Substitutions in an antibody Fv against ribonuclease P protein component 1

The target was archaeal ribonuclease P protein component 1: MNVNKRKIKWLKRSALKHEIIGKRIEVIDSSCPHYVGIKGIVIDETKNTLKIRCEDGHDRIVPKRSCKFRMWINDEVFVEFNGIEINYRPHERITKSRWV

The starting Fv, with its heavy (H:) and light (L:) chains each numbered sequentially, was: VH: EVKLHQSGAELVNPGASVKISCKAPGYTYSNNNMEWVKQRPGHGLEWIGEINTKNGKTNYNEKFKDKATFTADTSSNTAYMQLSSLTSDDSAVYYCAKAGLSYWGQGTTVTVSS VL: DIELTQSPSSMYASLGERVTITCKASQDIDKFLNWFQQKPGKSPKTLIYHANQLGDGVPSRFSGSGSGQDYSLIISSLEFEDMGIYYCLQLLSSVATFGGGTKLELK

Computed backbone of the complex, before any changes:
């Protein structure tokens, strides 16, 4: 693994070990295409779902397991991940990351 | 409030084709797939399929795979559905919708003359 | 395809009455079920999303419940403006499917 691939992998792991409520996110691919293109701010998370407040003012709930996400760390930097990678209860995902 | 605007009613002959347009505001056009729904009196709602307005990828209900063709024109923020080889069974109100069927156009009535 | 069986197909109810409409899925859809209202000559309007989440601007007399394969829409006290057709919709599979609809009429 070259330095750039290792840095990108570390950035994604670090980002996914922290609270994602408040982050800007987009569904970029899904086995359920109805969800593709939903984007906004994460306002709630369960084991299996994310609730996204979209720019149109509507809240939408998307399945983690079937979706691939793009999540912005800041205005210019984002990470991409499959929702299966975060298919845990929020406190379990965050609590584990704090040990690392 | 997001408004999807569809083209007007169509009266067409059997065997002809019709092309229905659906225009979205620019800020919503590229955010989600455009979806299409058929409603016949007494038959409820049927999902026809969807098109990704960014890359043109389509997903059709198998029932409509040989009937409907989706296209999209990003420069005009307009999506299209063409219905081909029209029969009386194709007489219906057709809706476009976005954001997982959360926003709906006003509907386009297609009447196929007998 | 995931089939949705909606019951009843039509019903009469009085103002102030509690109304319950059911939707049964052919397989577990994990609460990815929406409820829509359609008034005559109008486009469908979302009432409930994700089985039990109230849509924006929807009166609190509407509620949804259920999980797995069995879902319900409840109107706690029927008002005149609630007349119309109600549909359930699943969005778990790549092919979206609707229930057959429930026509709600004033008794």
């Amino acid at each position: 693994m070259n330095v750039n691939k290792r840095k990108i992998k570390w950035l994604k792991r670090s980002a996914l070990k922290h609270e994602i409520i408040g982050k800007r996110i987009e569904v970029i691919d899904s086995s359920c295409p109805h969800y593709v293109g939903i984007k906004g701010i994460v306002i709630d998370e369960t084991k299996n779902t994310l609730k996204i407040r979209c720019e149109d003012g509507h809240d939408r709930i998307v399945p983690k397991r079937s979706c691939k996400f793009r999540m912005w760390i800041n205005d210019e930097v984002f990470v991409e991940f499959n929702g299966i990678e975060i298919n845990y209860r929020p406190h379990e995902r965050i609590t584990k990351s704090r040990w690392v | 409030e997001v408004k999807l605007h569809q083209s007007g009613a169509e009266l067409v002959n059997p065997g002809a084709s019709v092309k229905i347009s659906c225009k979205a505001p620019g800020y919503t056009y590229s955010n989600n797939n455009m979806e299409w729904v058929k409603q016949r009196p007494g038959h409820g709602l049927e999902w026809i399929g969807e098109i990704n307005t960014k890359n043109g990828k389509t997903n059709y209900n198998e029932k409509f795979k040989d009937k409907a063709t989706f296209t999209a024109d990003t420069s005009s923020n307009t999506a299209y559905m063409q219905l081909s080889s029209l029969t009386s069974d194709d007489s219906a109100v057709y809706y476009c919708a976005k954001a997982g069927l959360s926003y709906w156009g006003q509907g386009t009535t297609v009447t196929v003359s007998s | 395809d995931i089939e949705l069986t909606q019951s009843p197909s039509s019903m009469y109810a009085s103002l102030g009455e509690r109304v319950t409409i059911t939707c049964k899925a052919s397989q577990d859809i994990d609460k990815f079920l929406n409820w829509f209202q359609q008034k005559p000559g109008k486009s469908p309007k979302t009432l409930i999303y994700h089985a039990n989440q109230l849509g924006d601007g929807v009166p609190s007399r509407f509620s949804g419940s259920g999980s797995g394969q069995d879902y319900s829409l409840i109107i706690s006290s029927l008002e005149f403006e609630d007349m119309g057709i109600y549909y359930c919709l699943q969005l778990l599979s790549s092919v979206a499917t609707f229930g057959g609809g429930t026509k709600l009429e004033l008794k």

All structures and binding effects described here came from computation, and none was measured.

In terms of predicted binding, the first trial, H:N33Y/H:N59R, was a step backward from the starting parent sequence. H:Asn33 in CDR-H1 had hydrogen-bonded to the backbone of target Pro33, while H:Asn59 in CDR-H2 lay against the same proline. The variant could not be placed reliably on the target. Two larger side chains may have crowded this spot, but their effects could not be separated.

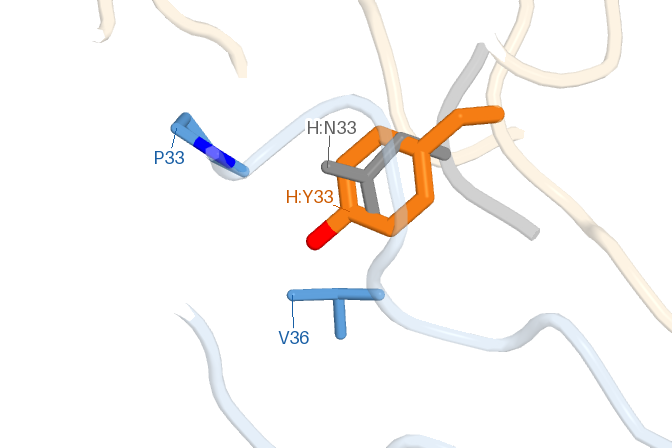
H:N33Y beside target Pro33 and Val36, with the old side chain gray, the new one orange and target residues blue. Throughout, dashed lines are the polar contacts of just the one model drawn; only those that persist from model to model count as bonds in the text.

As I read the prediction, L:F32W/L:D56E was a loss for binding. L:Phe32 in CDR-L1 had rested on a largely nonpolar patch of target Tyr35, Thr49, Ile61, Val62 and Pro63, whereas L:Asp56 in CDR-L2 only grazed target His58. No dependable pose emerged, though I suspect the bulkier indole mattered more than the longer acid.

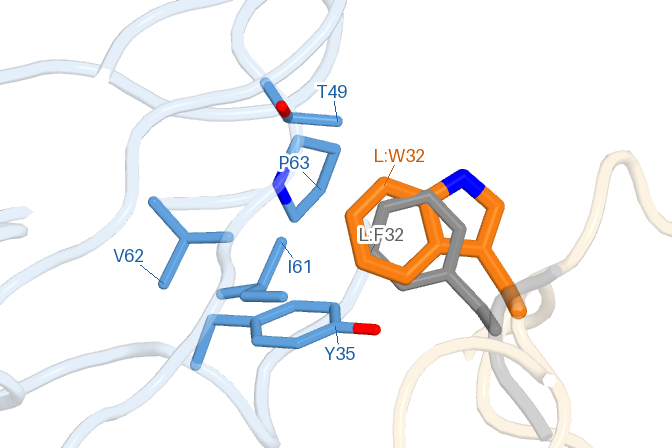
L:F32W with target Tyr35, Thr49, Ile61, Val62 and Pro63.

The predicted outcome for L:Y49V/L:S94P was essentially no change in affinity, and the parent sequence was kept. Framework L:Tyr49 had lain against target Asp59 and Ile61, where valine made no lasting contact. In CDR-L3, proline preserved the main-chain hydrogen bond from L:Ser94 to target His34. H:Glu50 also stopped packing against target His34, as did L:Phe32 against target Tyr35. The contacts did not explain why these losses were tolerated.

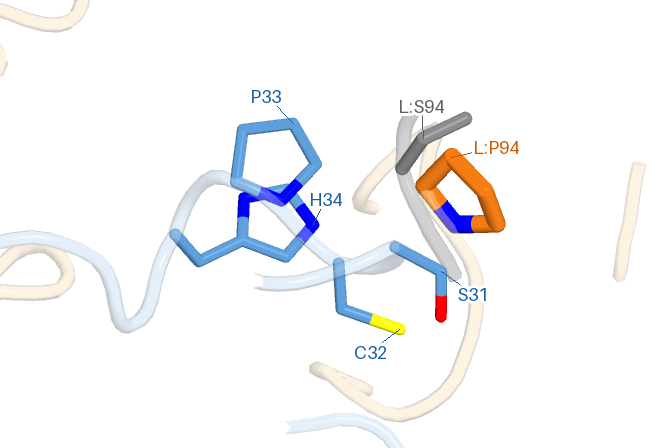
L:S94P beside target Ser31, Cys32, Pro33 and His34.

For L:Y49D/L:A96P, the model expected binding to fall. It offered no trustworthy complex, but replacing L:Tyr49 with aspartate would remove the ring from target Ile61 and could put a negative charge near target Asp59. L:Ala96 had only brushed target His34, although a proline there might have reshaped CDR-L3.

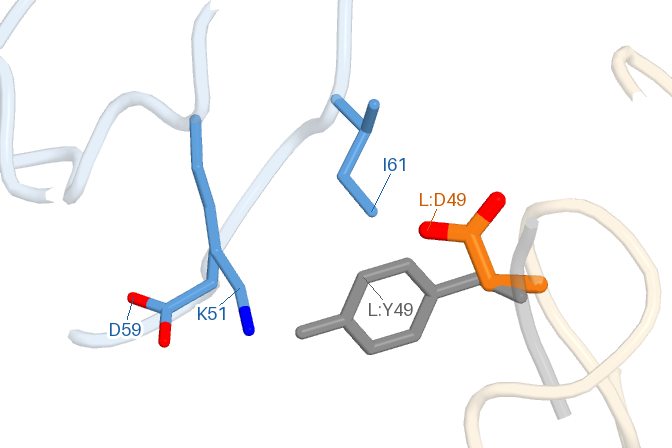
L:Y49D with target Lys51, Asp59 and Ile61.

In modelled binding, L:F32K/L:Y49R was a step down from the parent sequence. Both aromatic rings had leaned on target Ile61 and its neighbours, and both became flexible, positively charged side chains. The new pose was uncertain; plausibly, charge was a poor replacement for rings covering nonpolar surface.

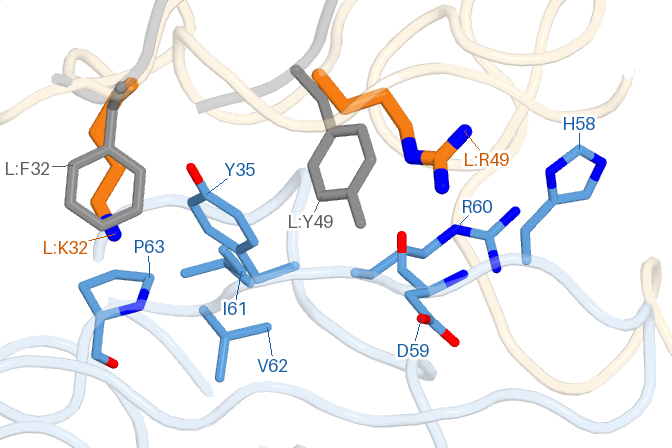
L:F32K/L:Y49R laid onto the parent pose, with target Tyr35 and His58 through Pro63.

The way I saw it, L:Y49I/L:L91F was a predicted loss for binding. L:Leu91 in CDR-L3 had pressed against target His34 and bonded through its backbone to target Tyr35. Phenylalanine may have fitted that space poorly, and isoleucine may not have replaced the packing of L:Tyr49, but without a reliable pose neither idea could be checked.

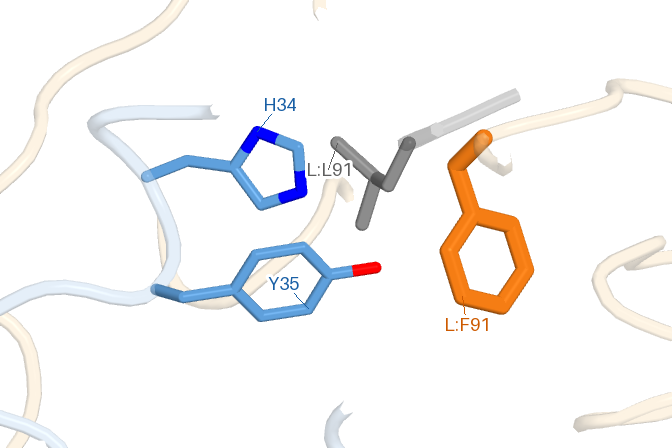
L:L91F next to target His34 and Tyr35.

For H:A99G/L:S93T, the predicted outcome was a loss of affinity. The backbone of H:Ala99 in CDR-H3 had hydrogen-bonded to target Arg60, and that of L:Ser93 in CDR-L3 to target His34. Either new residue could in principle make the same bond, and with no settled pose, the contacts left this result unexplained.

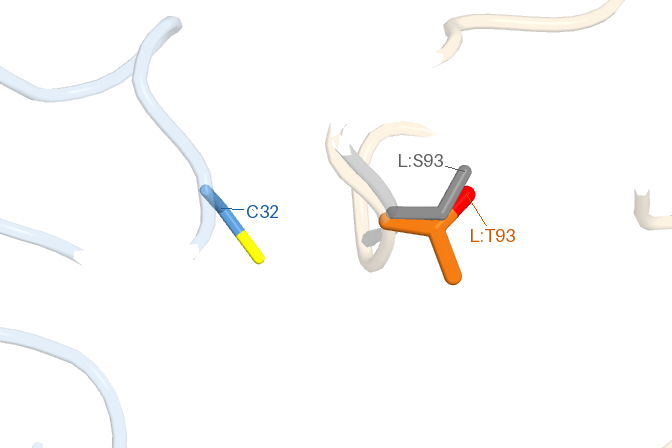
L:S93T near target Cys32.

With L:D30T/L:F32M, the model expected binding to weaken. L:Asp30 in CDR-L1 had made only glancing contact with target Asn48, so the loss of the broad ring contact of L:Phe32 seemed the likelier cause. Methionine is nonpolar but lacks a flat, rigid face. The variant's placement was too uncertain to confirm this reading.

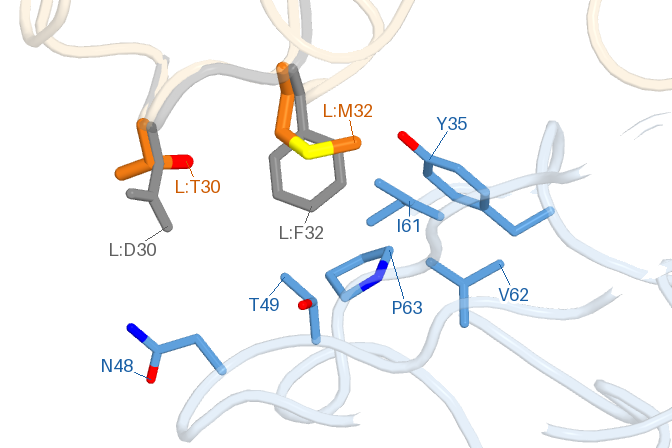
L:D30T/L:F32M laid onto the parent pose, with target Tyr35, Asn48, Thr49 and Ile61 through Pro63.

In terms of computed binding, H:N59D/H:G100S was neither a gain nor a loss, and it was not carried forward. H:Asp59 sat against target Pro33 as the asparagine had. In CDR-H3, where glycine had skimmed target His34, H:Ser100 packed against it and hydrogen-bonded to its backbone. H:Glu50 lost its own packing on that histidine, perhaps cancelling the benefit.

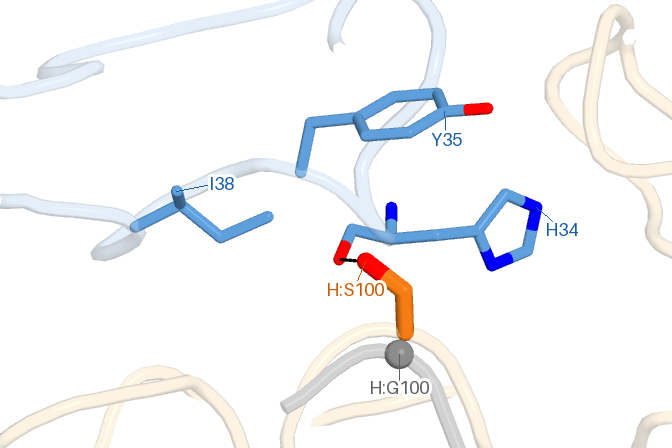
H:G100S with target His34, Tyr35 and Ile38.

I read L:Y49K/L:S94M as a loss for predicted binding. It removed the ring that met target Asp59 and Ile61, and added a long side chain where the backbone of L:Ser94 had bonded to target His34. No convincing complex was obtained, so the cost could not be assigned to either substitution.

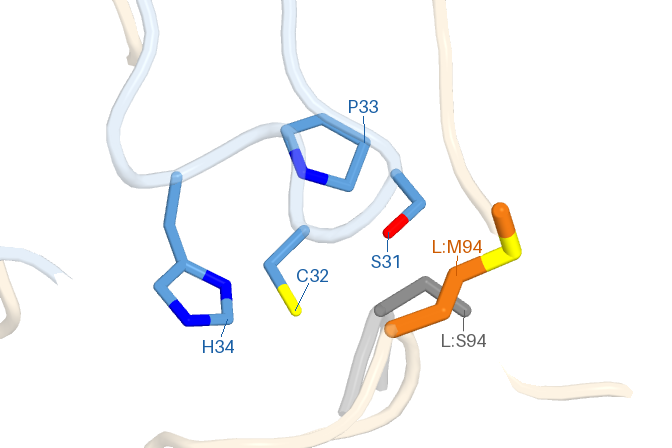
L:S94M beside target Ser31 through His34.

The prediction for H:S30G/H:E50L was a large gain of affinity, and this became the parent sequence. H:Ser30 in CDR-H1 had made no stable contact, whereas glycine lightly touched target Gly37 through Lys39, Cys54, Asp56 and Arg60. In CDR-H2, H:Glu50 had packed against target Pro33 and His34 and hydrogen-bonded to the latter; leucine kept only the proline contact. H:Asn31 and H:Asn33 gained hydrogen bonds to the backbone of target Val36, and H:Asn31 settled against target Gly37, while L:Ser93 and L:Ser94 lost their bonds to target His34. Glycine may have let CDR-H1 approach more closely, and leucine may have avoided the cost of burying a charge, but neither was tested alone.

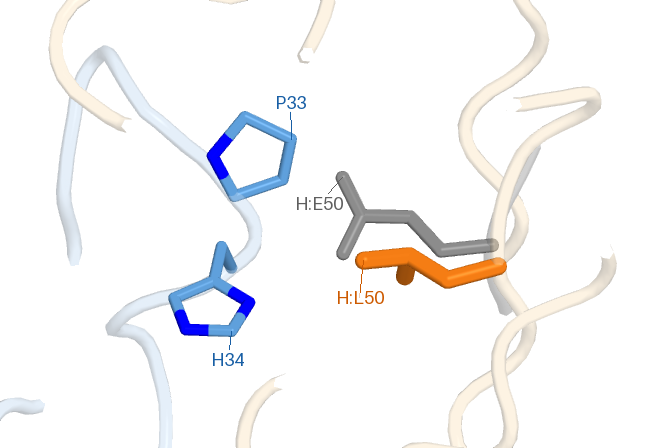
H:E50L with target Pro33 and His34.

For H:A99D/L:L91P, the model expected binding to fall below that of the new parent sequence. Where alanine had lightly touched target Asp56 and Arg60, H:Asp99 formed a salt bridge with the arginine but sat close to the aspartate, probably at some electrostatic cost. L:Pro91 kept the backbone bond to target Tyr35 but gave up leucine's packing on target His34. Hydrogen bonds from H:Asn31 to target Val36 and H:Tyr103 to target Asp56 also went, and new light-chain contacts with target Asn48 and Pro63 evidently did not compensate.

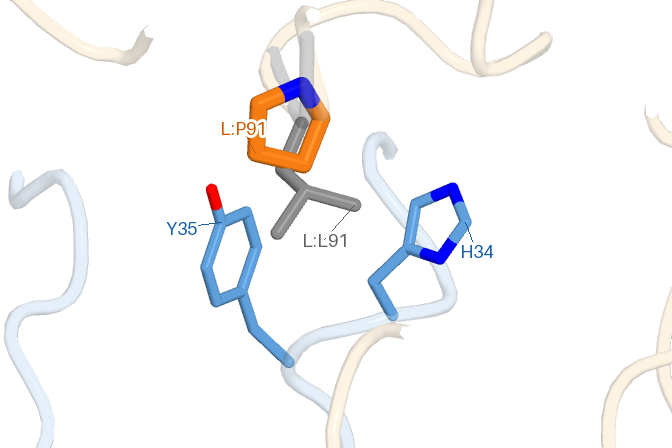
L:L91P next to target His34 and Tyr35.

In terms of predicted binding, H:L50F/L:Q53D was a large step backward. H:Leu50 had rested on target Pro33, and L:Gln53 in CDR-L2 had hydrogen-bonded to target Lys51. The variant had no reliable pose. The ring may have been too bulky, or aspartate too short to reach the lysine despite its complementary charge.

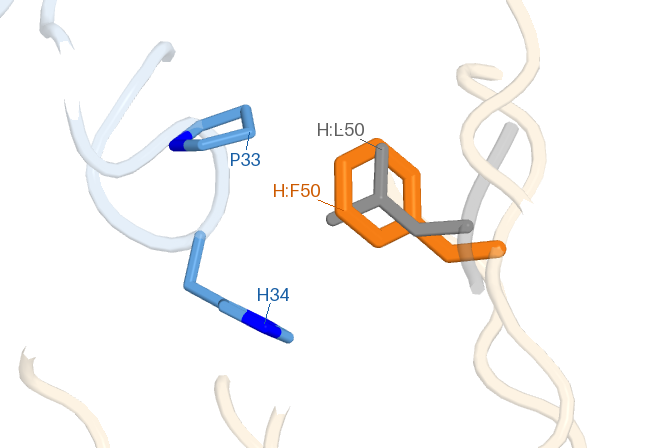
H:L50F with target Pro33 and His34.

To my eye, L:Y49A/L:S93Y was a loss for modelled binding. Alanine abandoned the contacts of L:Tyr49 with target Asp59 and Ile61, while L:Tyr93, for all its size, merely grazed target Cys32 as serine had. L:Gln53 and L:Ala96 picked up packing on target Ile61 and His34, respectively, but H:Asn31 lost its bond to target Val36. The lost contacts apparently counted for more.

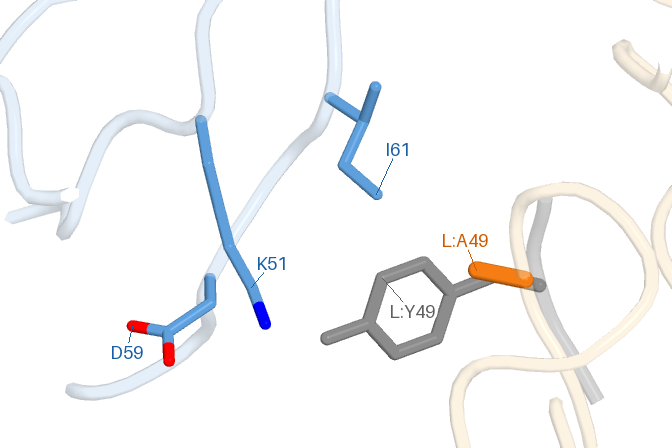
L:Y49A with target Lys51, Asp59 and Ile61.

For H:S102R/L:L91F, the predicted outcome was a large loss of affinity. H:Ser102 in CDR-H3 had no steady partner; arginine packed against and hydrogen-bonded to target His58, but brought its charge near target Arg60. L:Phe91 retained leucine's contacts and L:Ala96 gained one with target His34, yet L:Tyr49 came off target Ile61 and H:Asn31 lost its bond to target Val36. Repulsion, crowding or both could have been responsible.

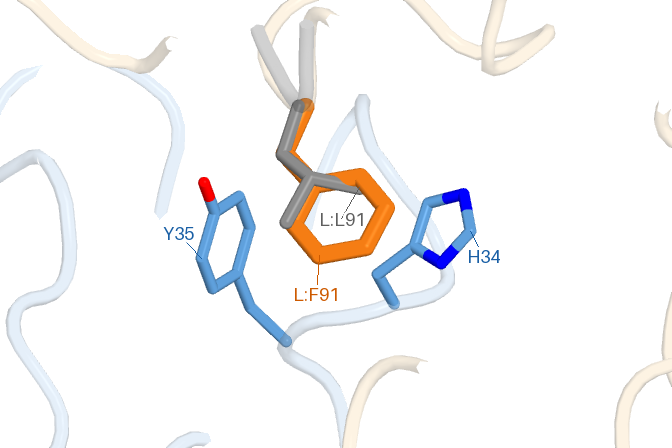
L:L91F beside target His34 and Tyr35.

For H:A99G/L:S93T, tried again on the current parent sequence, the model expected binding to rise, and both substitutions were kept. H:Gly99 made a backbone hydrogen bond to target Arg60, which alanine had only brushed in this background. L:Thr93 added a faint contact with target His34 to that with Cys32, and H:Asn31 lost its bond to target Val36. The same pair had hurt the starting design, where the Arg60 bond already existed, so its value here may have lain in restoring that bond.

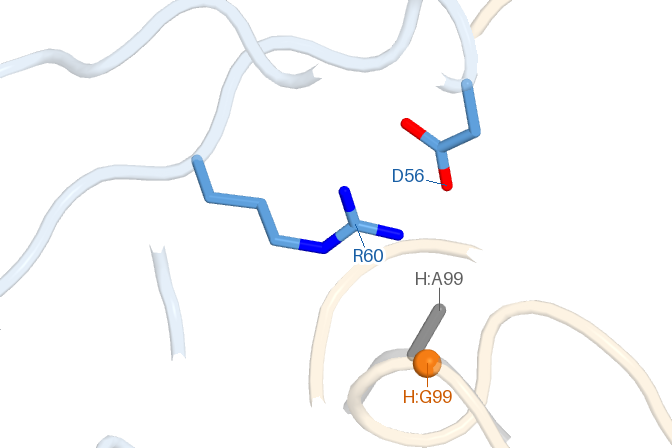
H:A99G with target Asp56 and Arg60.

In computed binding, H:Y29F/H:L50Y was a long step back from the parent sequence. H:Phe29 in CDR-H1 lost tyrosine's marginal contact with target Asp56. H:Tyr50 met target Pro33 and His34, as leucine by now did, but the pose shifted. H:Asn31 lost its hold on target His34, Gly37 and Ile38, while H:Val2, H:Tyr27 and H:Thr28 found target His58, Glu55 and Asp56, respectively. I suspect the larger ring displaced the Fv, although H:Y29F may have contributed.

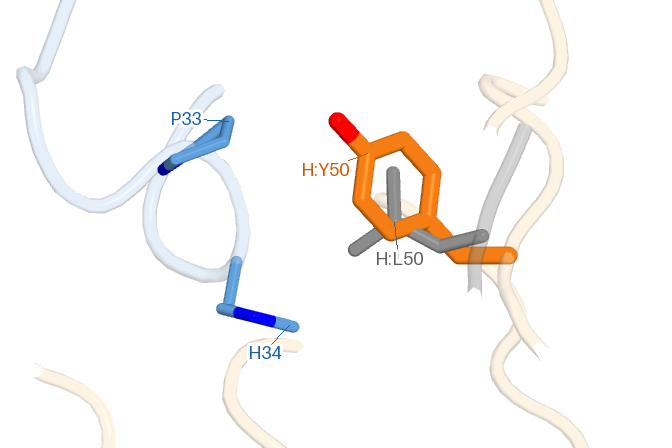
H:L50Y with target Pro33 and His34.

As I saw it, H:N33S/L:S94A was a predicted gain for binding, and it was carried forward. H:Ser33 kept the hydrogen bond to the backbone of target Pro33 with a shorter side chain. L:Ala94 made a main-chain bond to target His34, where serine had only skimmed target Ser31 through His34. H:Asn32 gained a backbone-to-backbone bond with target Val36 and packing on target Gly37, and H:Glu35 packed against target His34, although L:Asp56 lost its contacts with target His58. The smaller residues probably allowed a closer fit around His34.

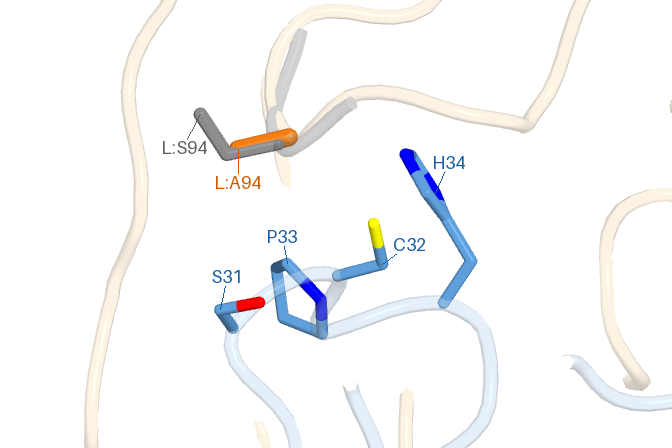
L:S94A beside target Ser31 through His34.

The best design combined H:S30G/H:N33S/H:E50L/H:A99G with L:S93T/L:S94A and was predicted, with a confidently modelled interface, to bind far better than the start: VH: EVKLHQSGAELVNPGASVKISCKAPGYTYGNNSMEWVKQRPGHGLEWIGLINTKNGKTNYNEKFKDKATFTADTSSNTAYMQLSSLTSDDSAVYYCAKGGLSYWGQGTTVTVSS VL: DIELTQSPSSMYASLGERVTITCKASQDIDKFLNWFQQKPGKSPKTLIYHANQLGDGVPSRFSGSGSGQDYSLIISSLEFEDMGIYYCLQLLTAVATFGGGTKLELK

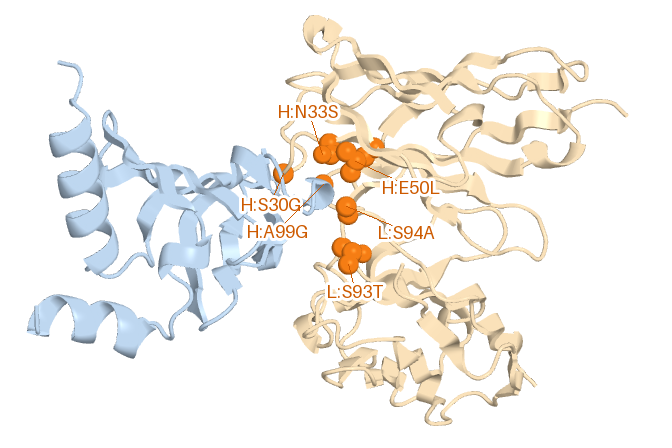
The whole final complex, with the target pale blue, the binder pale orange and side chains that differ from the start as orange spheres.

The predictions favored a binder that closely surrounded target Pro33 and His34. That meant nonpolar packing from H:Trp47, H:Leu50 and L:Leu91, a hydrogen bond from H:Glu35, and main-chain bonds from L:Thr93 and L:Ala94. Small residues at H:30, H:33 and H:99 went with CDR-H1 bonding to the target backbone from Pro33 to Val36 and with CDR-H3 engaging target Arg60, though each arrived in a pair, and one pair helped only in a later background.

Around that centre, the favored designs kept rings: L:Phe32 on target Thr49, Val62 and Pro63, L:Tyr49 and L:His50 on target Ile61, and H:Tyr103 on target Asp56 and His58. Polar L:Gln53 partnered target Lys51. With the caution that no substitution was tested alone, the predictions argued against aromatics at H:50 or L:91, against replacing L:Phe32 or, in most cases, L:Tyr49, and against new charges in CDR-H3, where target Asp56 and Arg60 presented a like charge to either sign.